# Mutating a minibinder against a Helicobacter sensor histidine kinase

The target is a sensor histidine kinase from Helicobacter.

Target sequence: MVTYNFPHAISDKNENLALHSLLRERLGYFTPFFEQKCIQVQSEIESSHIVASAEKMSCVIDNLLSNAIKYNKKGGKICIVLKEGYLCISDSGCGMSMEESKKIFGRYVRCNDFQGGFGIGLTLVKRICDEYHIRIEVKTQVGQGSSFTLLWN

Starting binder sequence: SNLEVDYEELKENFENFERKVNEFLRQKKNGELSEEEIERKFAQAFQQVEYTEFDIQVLLAQMKEAGASEELVQKVKKIKRKLKRLKRKIERNQ

Modelled complex:
């Protein structure tokens, strides 16, 4: 049962979303988490729009940034590029093996014997990307970090 | 809400983690694992504790920003308490 009668003000309706504004807002929100791990963030943010829910795209951005911090090393880097039709979030973390990268959005991936699948939020990211026909790609190498790229028209 | 979906994934991942720790500790006690496997599994278990602690920290911060219901917040805090107990259990068996 959903919570009663006091929804947060973030809109769940599709709009011509200024993704650059949303991305800057979420980067600001995550600043304490970047600082806690001494992560250097570099960003190149151009004007970019997508017809989507602000709530759903905030969820996508938050989960990708969270993973970029979580699997990063202390003192690592996060690089972000936003252009029209293109968002890339890269980290200097541990990366993934070739086998893991083939299954990151699949049913079950075991990178650590105690993990129950691919991390919190990637299932939700995949569902939202599918809803909006956003292509999501990952490039990764063990010890070299990961790069998540979103592509849309 | 998307926060409720994130909570349900956290819960499922934690319950799976807890089951796997209990199975690992049972295997260790029964002599079913090599010394190398035991060392590796402890390292991985502590890594998973750290990942779960981070996930909880971010989710609670997001819930505070979004004004999530107290009921939902308390559900995540319950997992936080369970994780702390599980961490101590792993430490005691090392």
């Amino acid at each position: 049962m959903v919570t009663y009668n006091f929804p947060h003000a973030i809109s769940d309706k599709n709009e011509n979303l200024a993704l650059h504004s949303l991305l800057r807002e979420r980067l600001g929100y995550f600043t304490p988490f970047f600082e806690q791990k001494c992560i250097q963030v570099q960003s190149e943010i151009e004007s970019s729009h997508i017809v989507a829910s602000a709530e759903k795209m905030s969820c996508v951005i938050d989960n990708l940034l969270s993973n970029a911090i979580k699997y990063n090393k202390k003192g690592g880097k996060i690089c972000i590029v936003l252009k029209e039709g293109y968002l890339c979030i890269s980290d200097s973390g541990c990366g993934m093996s070739m086998e893991e990268s083939k299954k990151i959005f699949g049913r079950y991936v075991r990178c650590n014997d105690f993990q129950g699948g691919f991390g919190i939020g990637l299932t939700l990211v995949k569902r939202i990307c599918d809803e909006y026909h956003i292509r999501i790609e990952v490039k990764t190498q063990v010890g070299q970090g990961s790069s998540f790229t979103l592509l849309w028209n | 809400s998307n926060l409720e979906v994130d909570y349900e994934e956290l819960k499922e991942n934690f319950e799976n983690f807890e089951r796997k720790v209990n199975e690992f500790l049972r295997q260790k006690k029964n002599g079913e694992l090599s010394e190398e496997e035991i060392e590796r599994k402890f390292a991985q278990a502590f890594q998973q504790v750290e990942y779960t602690e981070f996930d909880i920290q971010v989710l609670l911060a997001q819930m505070k920003e979004a004004g999530a219901s107290e009921e939902l917040v308390q559900k995540v805090k319950k997992i936080k308490r369970k994780l702390k107990r599980l961490k101590r259990k792993i430490e005691r068996n090392q």

All structures and binding effects described here are computational predictions, and none has been measured.

## K to Y at position 20 and Q to F at position 57

In the binder's first helix, K20 lies against target F114 and hydrogen-bonds to the backbone of target D113, near the like charge of target R110. In the second helix, Q57 only grazes target F33 and Q36. Computed ranking places this variant far below the parent sequence, the best design so far, and it is discarded.

Y20 keeps the F114 contact without the hydrogen bond, and F57 rests on F33. Binder V21 and F24 lose F114, and binder R40 loses its salt bridge to D113. A disturbed fit around this target loop may be responsible, though neither mutation can be singled out.

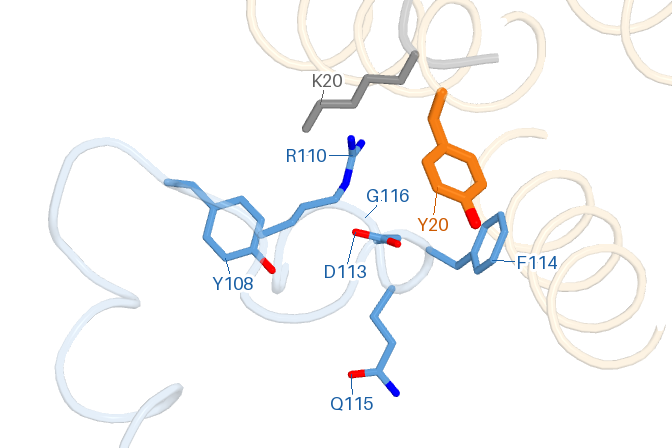
K to Y at position 20 near target R110, D113 and F114, with the old side chain gray, the new one orange and target residues blue. Only one of the repeated predictions is pictured each time, with dashes for its possible hydrogen bonds; the text counts only contacts that most of the models share.

## Y to N at position 51 and V to L at position 58

Both sites lie in the second helix, where Y51 meets target K70 and Y71, and V58 meets target F30 and F33. The pair seems to leave predicted complex formation about unchanged, so the parent sequence stays.

N51 reaches only K70, while L58 keeps both phenylalanines. The binder shifts, gaining a hydrogen bond to target T3 and losing those to target Y29, D62 and N112. The mutations may be individually tolerated or may offset each other.

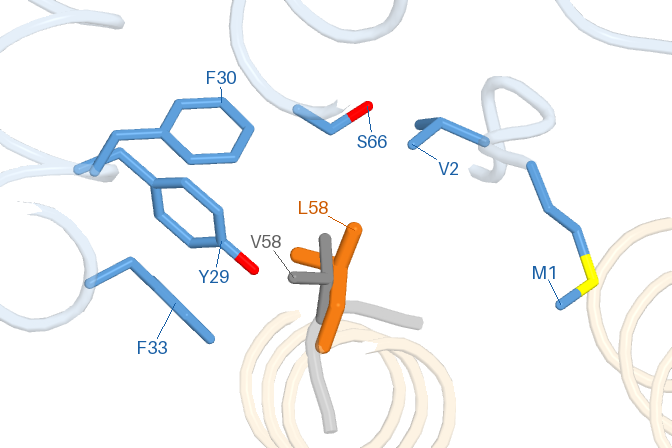
V to L at position 58 beside target F30 and F33.

## A to G at position 45 and A to V at position 61

Along the second helix, A45 touches target F114, while A61 touches target F33 and makes a backbone hydrogen bond to target Y29. This variant's predicted engagement with the target fades, and it is dropped.

G45 hardly reaches F114, and V61 keeps F33 but loses the hydrogen bond. The binder moves, breaking the salt bridge from its E65 to target R26. Glycine and beta-branched valine both suit helices less well than alanine, so either could contribute.

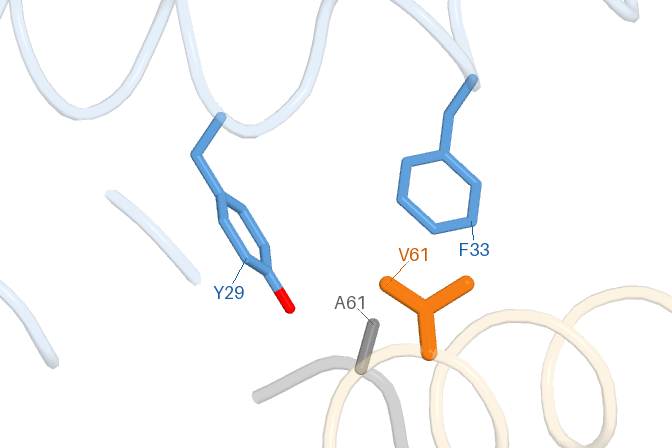
A to V at position 61 beside target Y29 and F33.

## Q to R at position 62

Binder Q62, late in the second helix, hydrogen-bonds to target D62 and makes a backbone hydrogen bond to target Y29. In this model, arginine appears to leave the binder better at binding, and the variant becomes the parent sequence.

R62 lies against target D62 and forms a salt bridge with it, while binder E9 gains contact with target I120. Pairing the carboxylate with a full positive charge is the likely advantage.

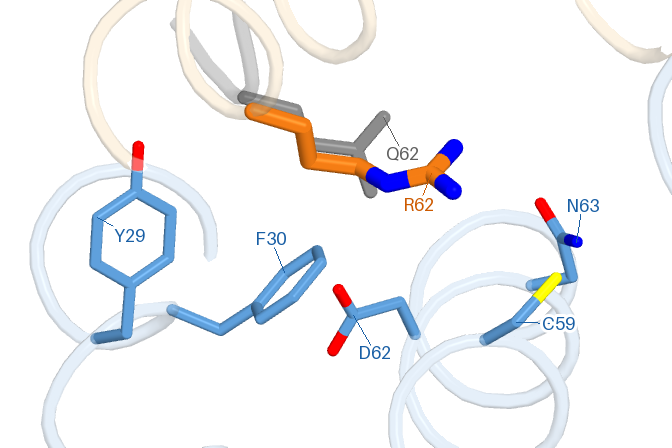
Q to R at position 62 near target Y29, D62 and N63.

## Q to M at position 48 and R to Q at position 62

Midway along the second helix, Q48 contacts target F114 and Q115, and binder R62 holds the salt bridge to target D62. The calculation places this variant below the parent sequence, so neither mutation is kept.

M48 retains both neighbors, but Q62 has only a backbone hydrogen bond to target Y29. Binder N2 also loses target L124. Since arginine alone improved the prediction, its removal probably explains at least part of the decline.

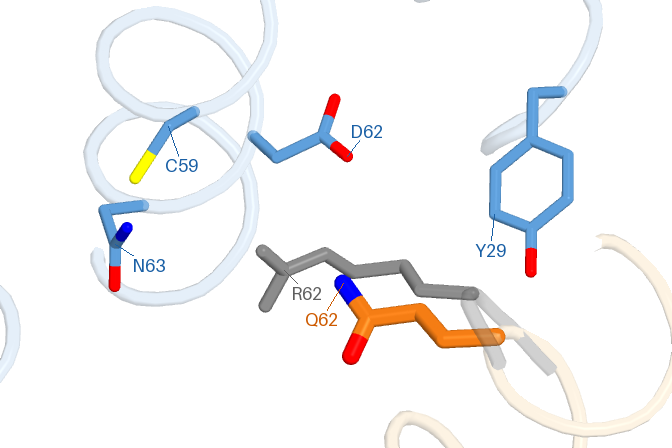
R to Q at position 62 near target Y29, D62 and N63.

## N to L at position 2 and T to Y at position 52

At the binder's amino terminus, N2 touches target C59 and L124. T52, in the second helix, has no lasting target contact. Relative to the parent sequence, the mutations are predicted to favor complex formation, and both are carried forward.

L2 keeps those neighbors and adds target E55 and K56, while Y52 still makes no consistent contact. Some contacts with target N112 and D113 disappear. Leucine plausibly suits the nonpolar C59 and L124 better than an amide does, but an indirect contribution from Y52 remains possible.

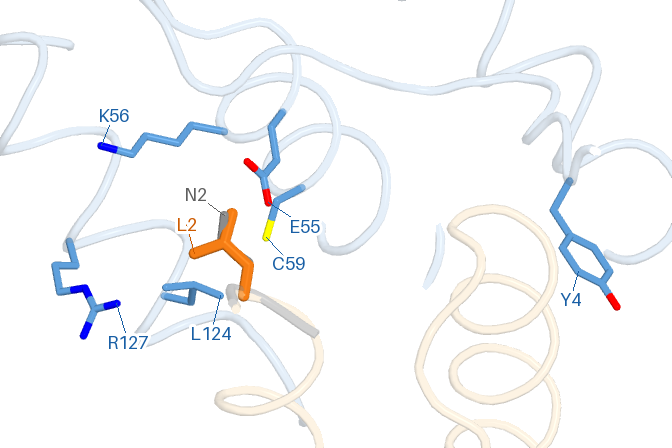
N to L at position 2 among target E55, K56, C59 and L124.

## D to T at position 55

D55, in the second helix, lies against target I120 and K70 and forms a salt bridge with the lysine. With threonine here, modelled engagement likely weakens, and the aspartate is retained.

T55 still touches I120 and hydrogen-bonds to K70, and binder Q44 and Q47 gain hydrogen bonds to target N112. These apparently cannot make up for the lost charge pair.

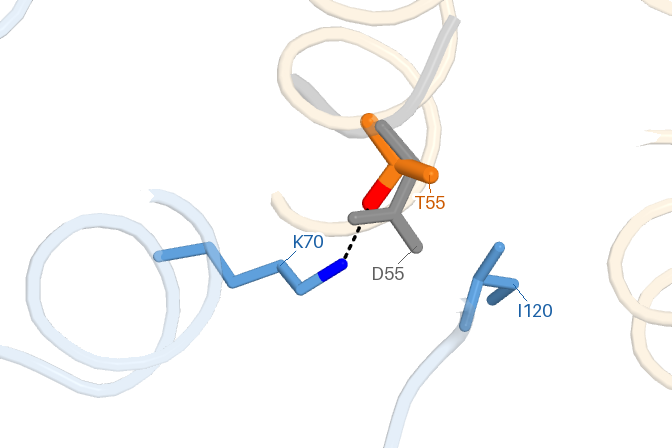
D to T at position 55 beside target K70 and I120.

## L to V at position 59

L59 sits in the second helix and has no persistent contact with the target. In this model, valine appears to leave the binder far worse at binding, so the parent sequence stands.

V59 makes no regular contact either, and the interface offers no explanation. The shorter, beta-branched side chain may weaken the helix or the binder's internal packing.

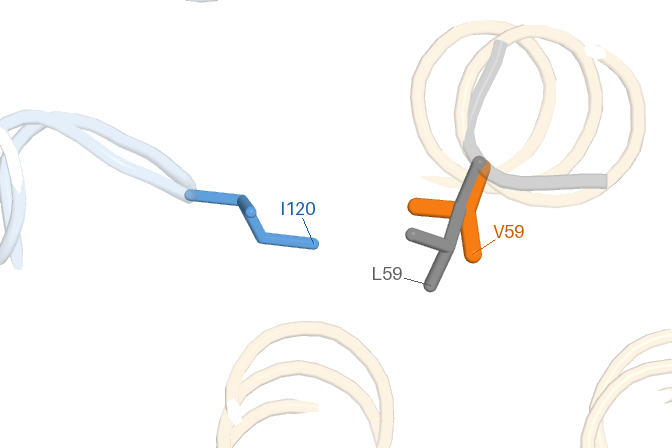
L to V at position 59 with target I120.

## D to L at position 6 and N to A at position 13

In the first helix, D6 rests on target I120, and N13 merely brushes target G116. Computed ranking puts this variant above the parent sequence, which it replaces.

L6 now lies against target L124, and A13 lightly touches I120. Removing a charge from nonpolar surroundings could help, as could alanine's preference for helices. Their separate effects are unknown.

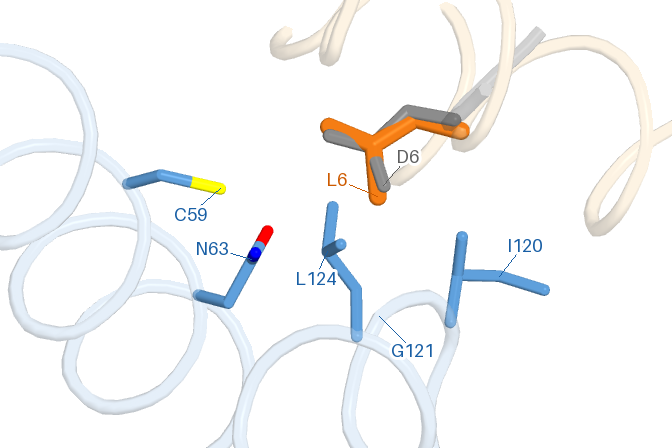
D to L at position 6 near target I120, G121 and L124.

## G to F at position 67

G67, in the loop after the second helix, has only slight contact with target F6. Phenylalanine seems to leave predicted complex formation essentially unaffected and is not adopted.

The ring finds no stable partner on the target, although binder Q44 gains a hydrogen bond to the backbone of target D113. Nonpolar bulk probably adds little without a surface to cover.

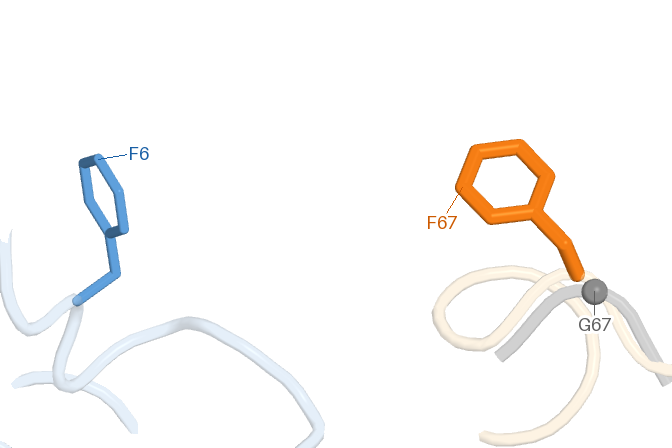
G to F at position 67 near target F6.

## F to M at position 17 and V to F at position 21

F17 and V21, a turn apart in the first helix, both press against target F114. This variant's expected engagement remains about steady, and the parent sequence is kept.

M17 and F21 both maintain the contact. Together they preserve a nonpolar surface, which suggests that F114 accepts more than one arrangement of hydrophobic neighbors.

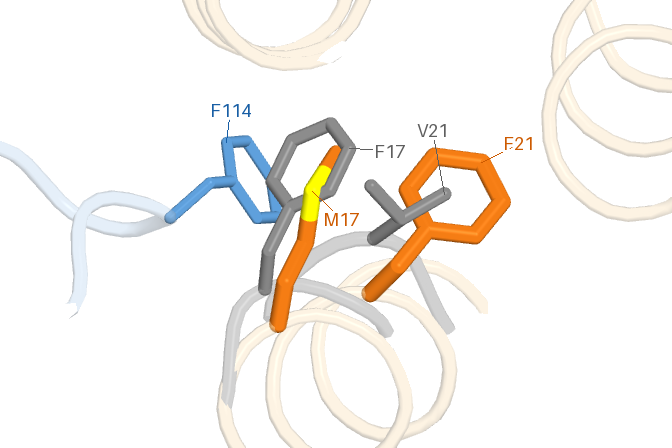
F to M at position 17 and V to F at position 21 around target F114.

## F to L at position 54 and A to F at position 61

In the second helix, F54 covers target S66, I69 and K70, and A61 makes its backbone hydrogen bond to target Y29. The modelled binder appears far worse at binding with these mutations, and both are set aside.

L54 keeps I69 and K70 but trades S66 for target F33, while F61 leans on Y29 without the hydrogen bond. Binder R62 loses its hydrogen bonds to target Y29 and N63, and binder E65 approaches the like-charged target D62. Crowding at position 61 would fit the earlier valine result, but neither variant isolates it, and the lost ring at position 54 may also matter.

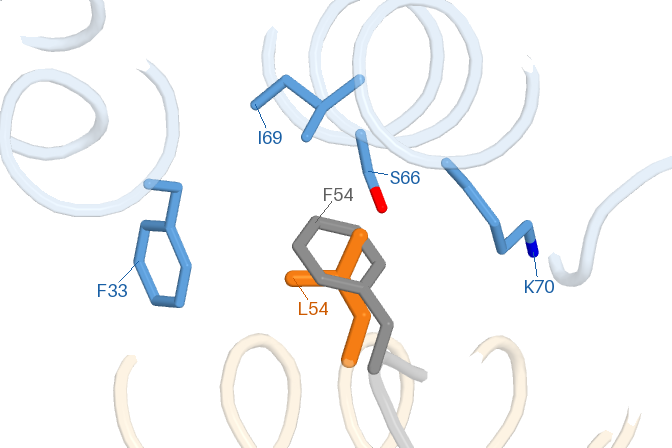
F to L at position 54 beside target F33, S66, I69 and K70.

## V to S at position 58 and A to S at position 66

Binder V58 nestles against target F30 and F33, while A66, at the end of the second helix, skims target F6 and P7. The prediction places this variant far below the parent sequence, and it goes no further.

S58 scarcely reaches the phenylalanines, S66 on the binder has no steady partner, and binder Q57 loses a hydrogen bond to target Q36. A small polar residue probably leaves the aromatic patch poorly covered, consistent with the tolerated leucine variant, though position 66 may share the cost.

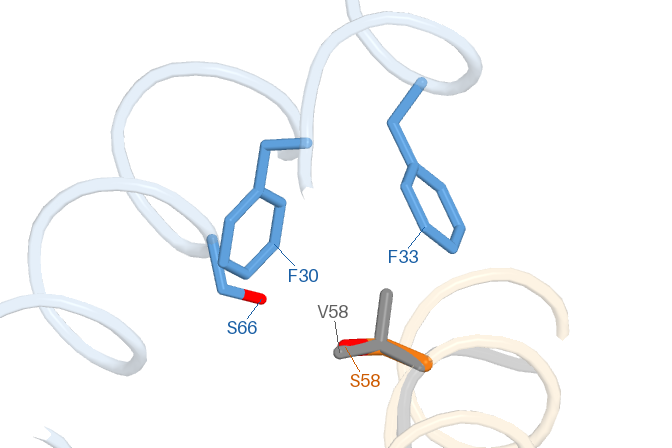
V to S at position 58 near target F30, F33 and S66.

## Q to K at position 44 and Q to Y at position 57

In the second helix, Q44 touches target F114, while Q57 now touches target F33 and hydrogen-bonds to target Q36. The pair seems to make little difference to predicted complex formation and is not carried forward.

K44 contacts target Q115 instead. Y57 lies against F33 and Q36 and keeps the hydrogen bond, so it may simply reproduce glutamine's role.

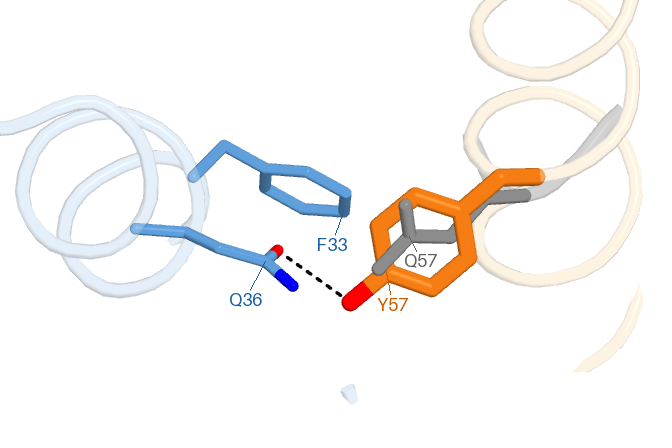
Q to Y at position 57 beside target F33 and Q36.

## Q to R at position 48 and Q to K at position 57

In the current parent sequence, Q48 only grazes target F114, and Q57 contacts target F33 and Q36 from the same helix. Predicted engagement likely holds steady, so both glutamines remain.

R48 settles against F114, while K57 preserves the F33 contact and the hydrogen bond to Q36. Neither new charge forms a salt bridge with the target, which may explain the lack of gain.

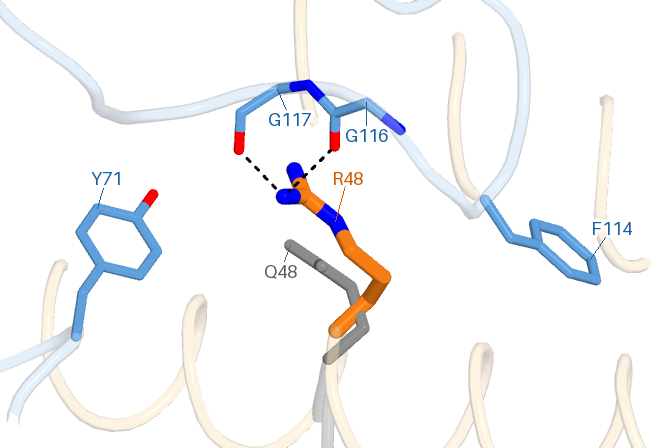
Q to R at position 48 near target Y71 and F114.

## The resulting design

The best design carries N to L at position 2, D to L at position 6, N to A at position 13, T to Y at position 52 and Q to R at position 62. Its predicted binding is far better than that of the starting binder, and its interface is modelled with confidence.

Final binder sequence: SLLEVLYEELKEAFENFERKVNEFLRQKKNGELSEEEIERKFAQAFQQVEYYEFDIQVLLARMKEAGASEELVQKVKKIKRKLKRLKRKIERNQ

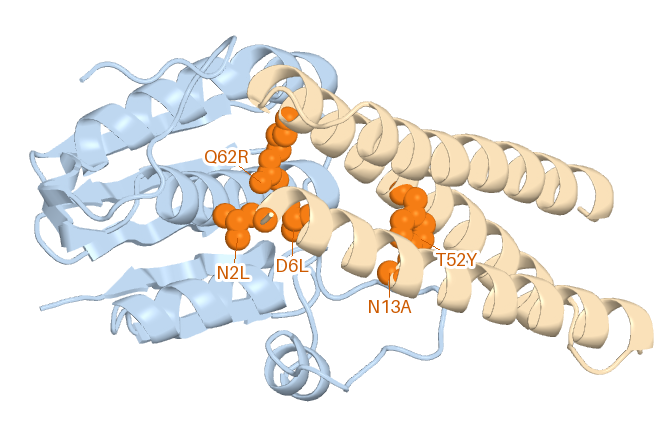
The whole final complex, with the target pale blue, the binder pale orange and side chains that differ from the start as orange spheres.

## What the target asks of a binder

The predictions favor complementary charges on the second helix: arginine at position 62 for target D62, and aspartate at position 55 for target K70, each supported by a single mutation. Binder E65 also pairs with target R26.

The favored designs cover the target's nonpolar patches. Binder L2, V5 and L6 meet target L124, while binder F17, V21, F24 and A45 gather around target F114. Binder F54 covers target I69 and K70, and valine or leucine at position 58 meets target F30 and F33. Position 57 appears to accept varied side chains that reach target F33 and hydrogen-bond to Q36.

The predictions argue against neutralizing position 55 or 62, and against valine at position 59, even though that site makes no steady target contact. Paired mutations suggest, less certainly, avoiding tyrosine at position 20, glycine at 45, a smaller residue at 54, a small polar residue at 58 and added bulk at 61.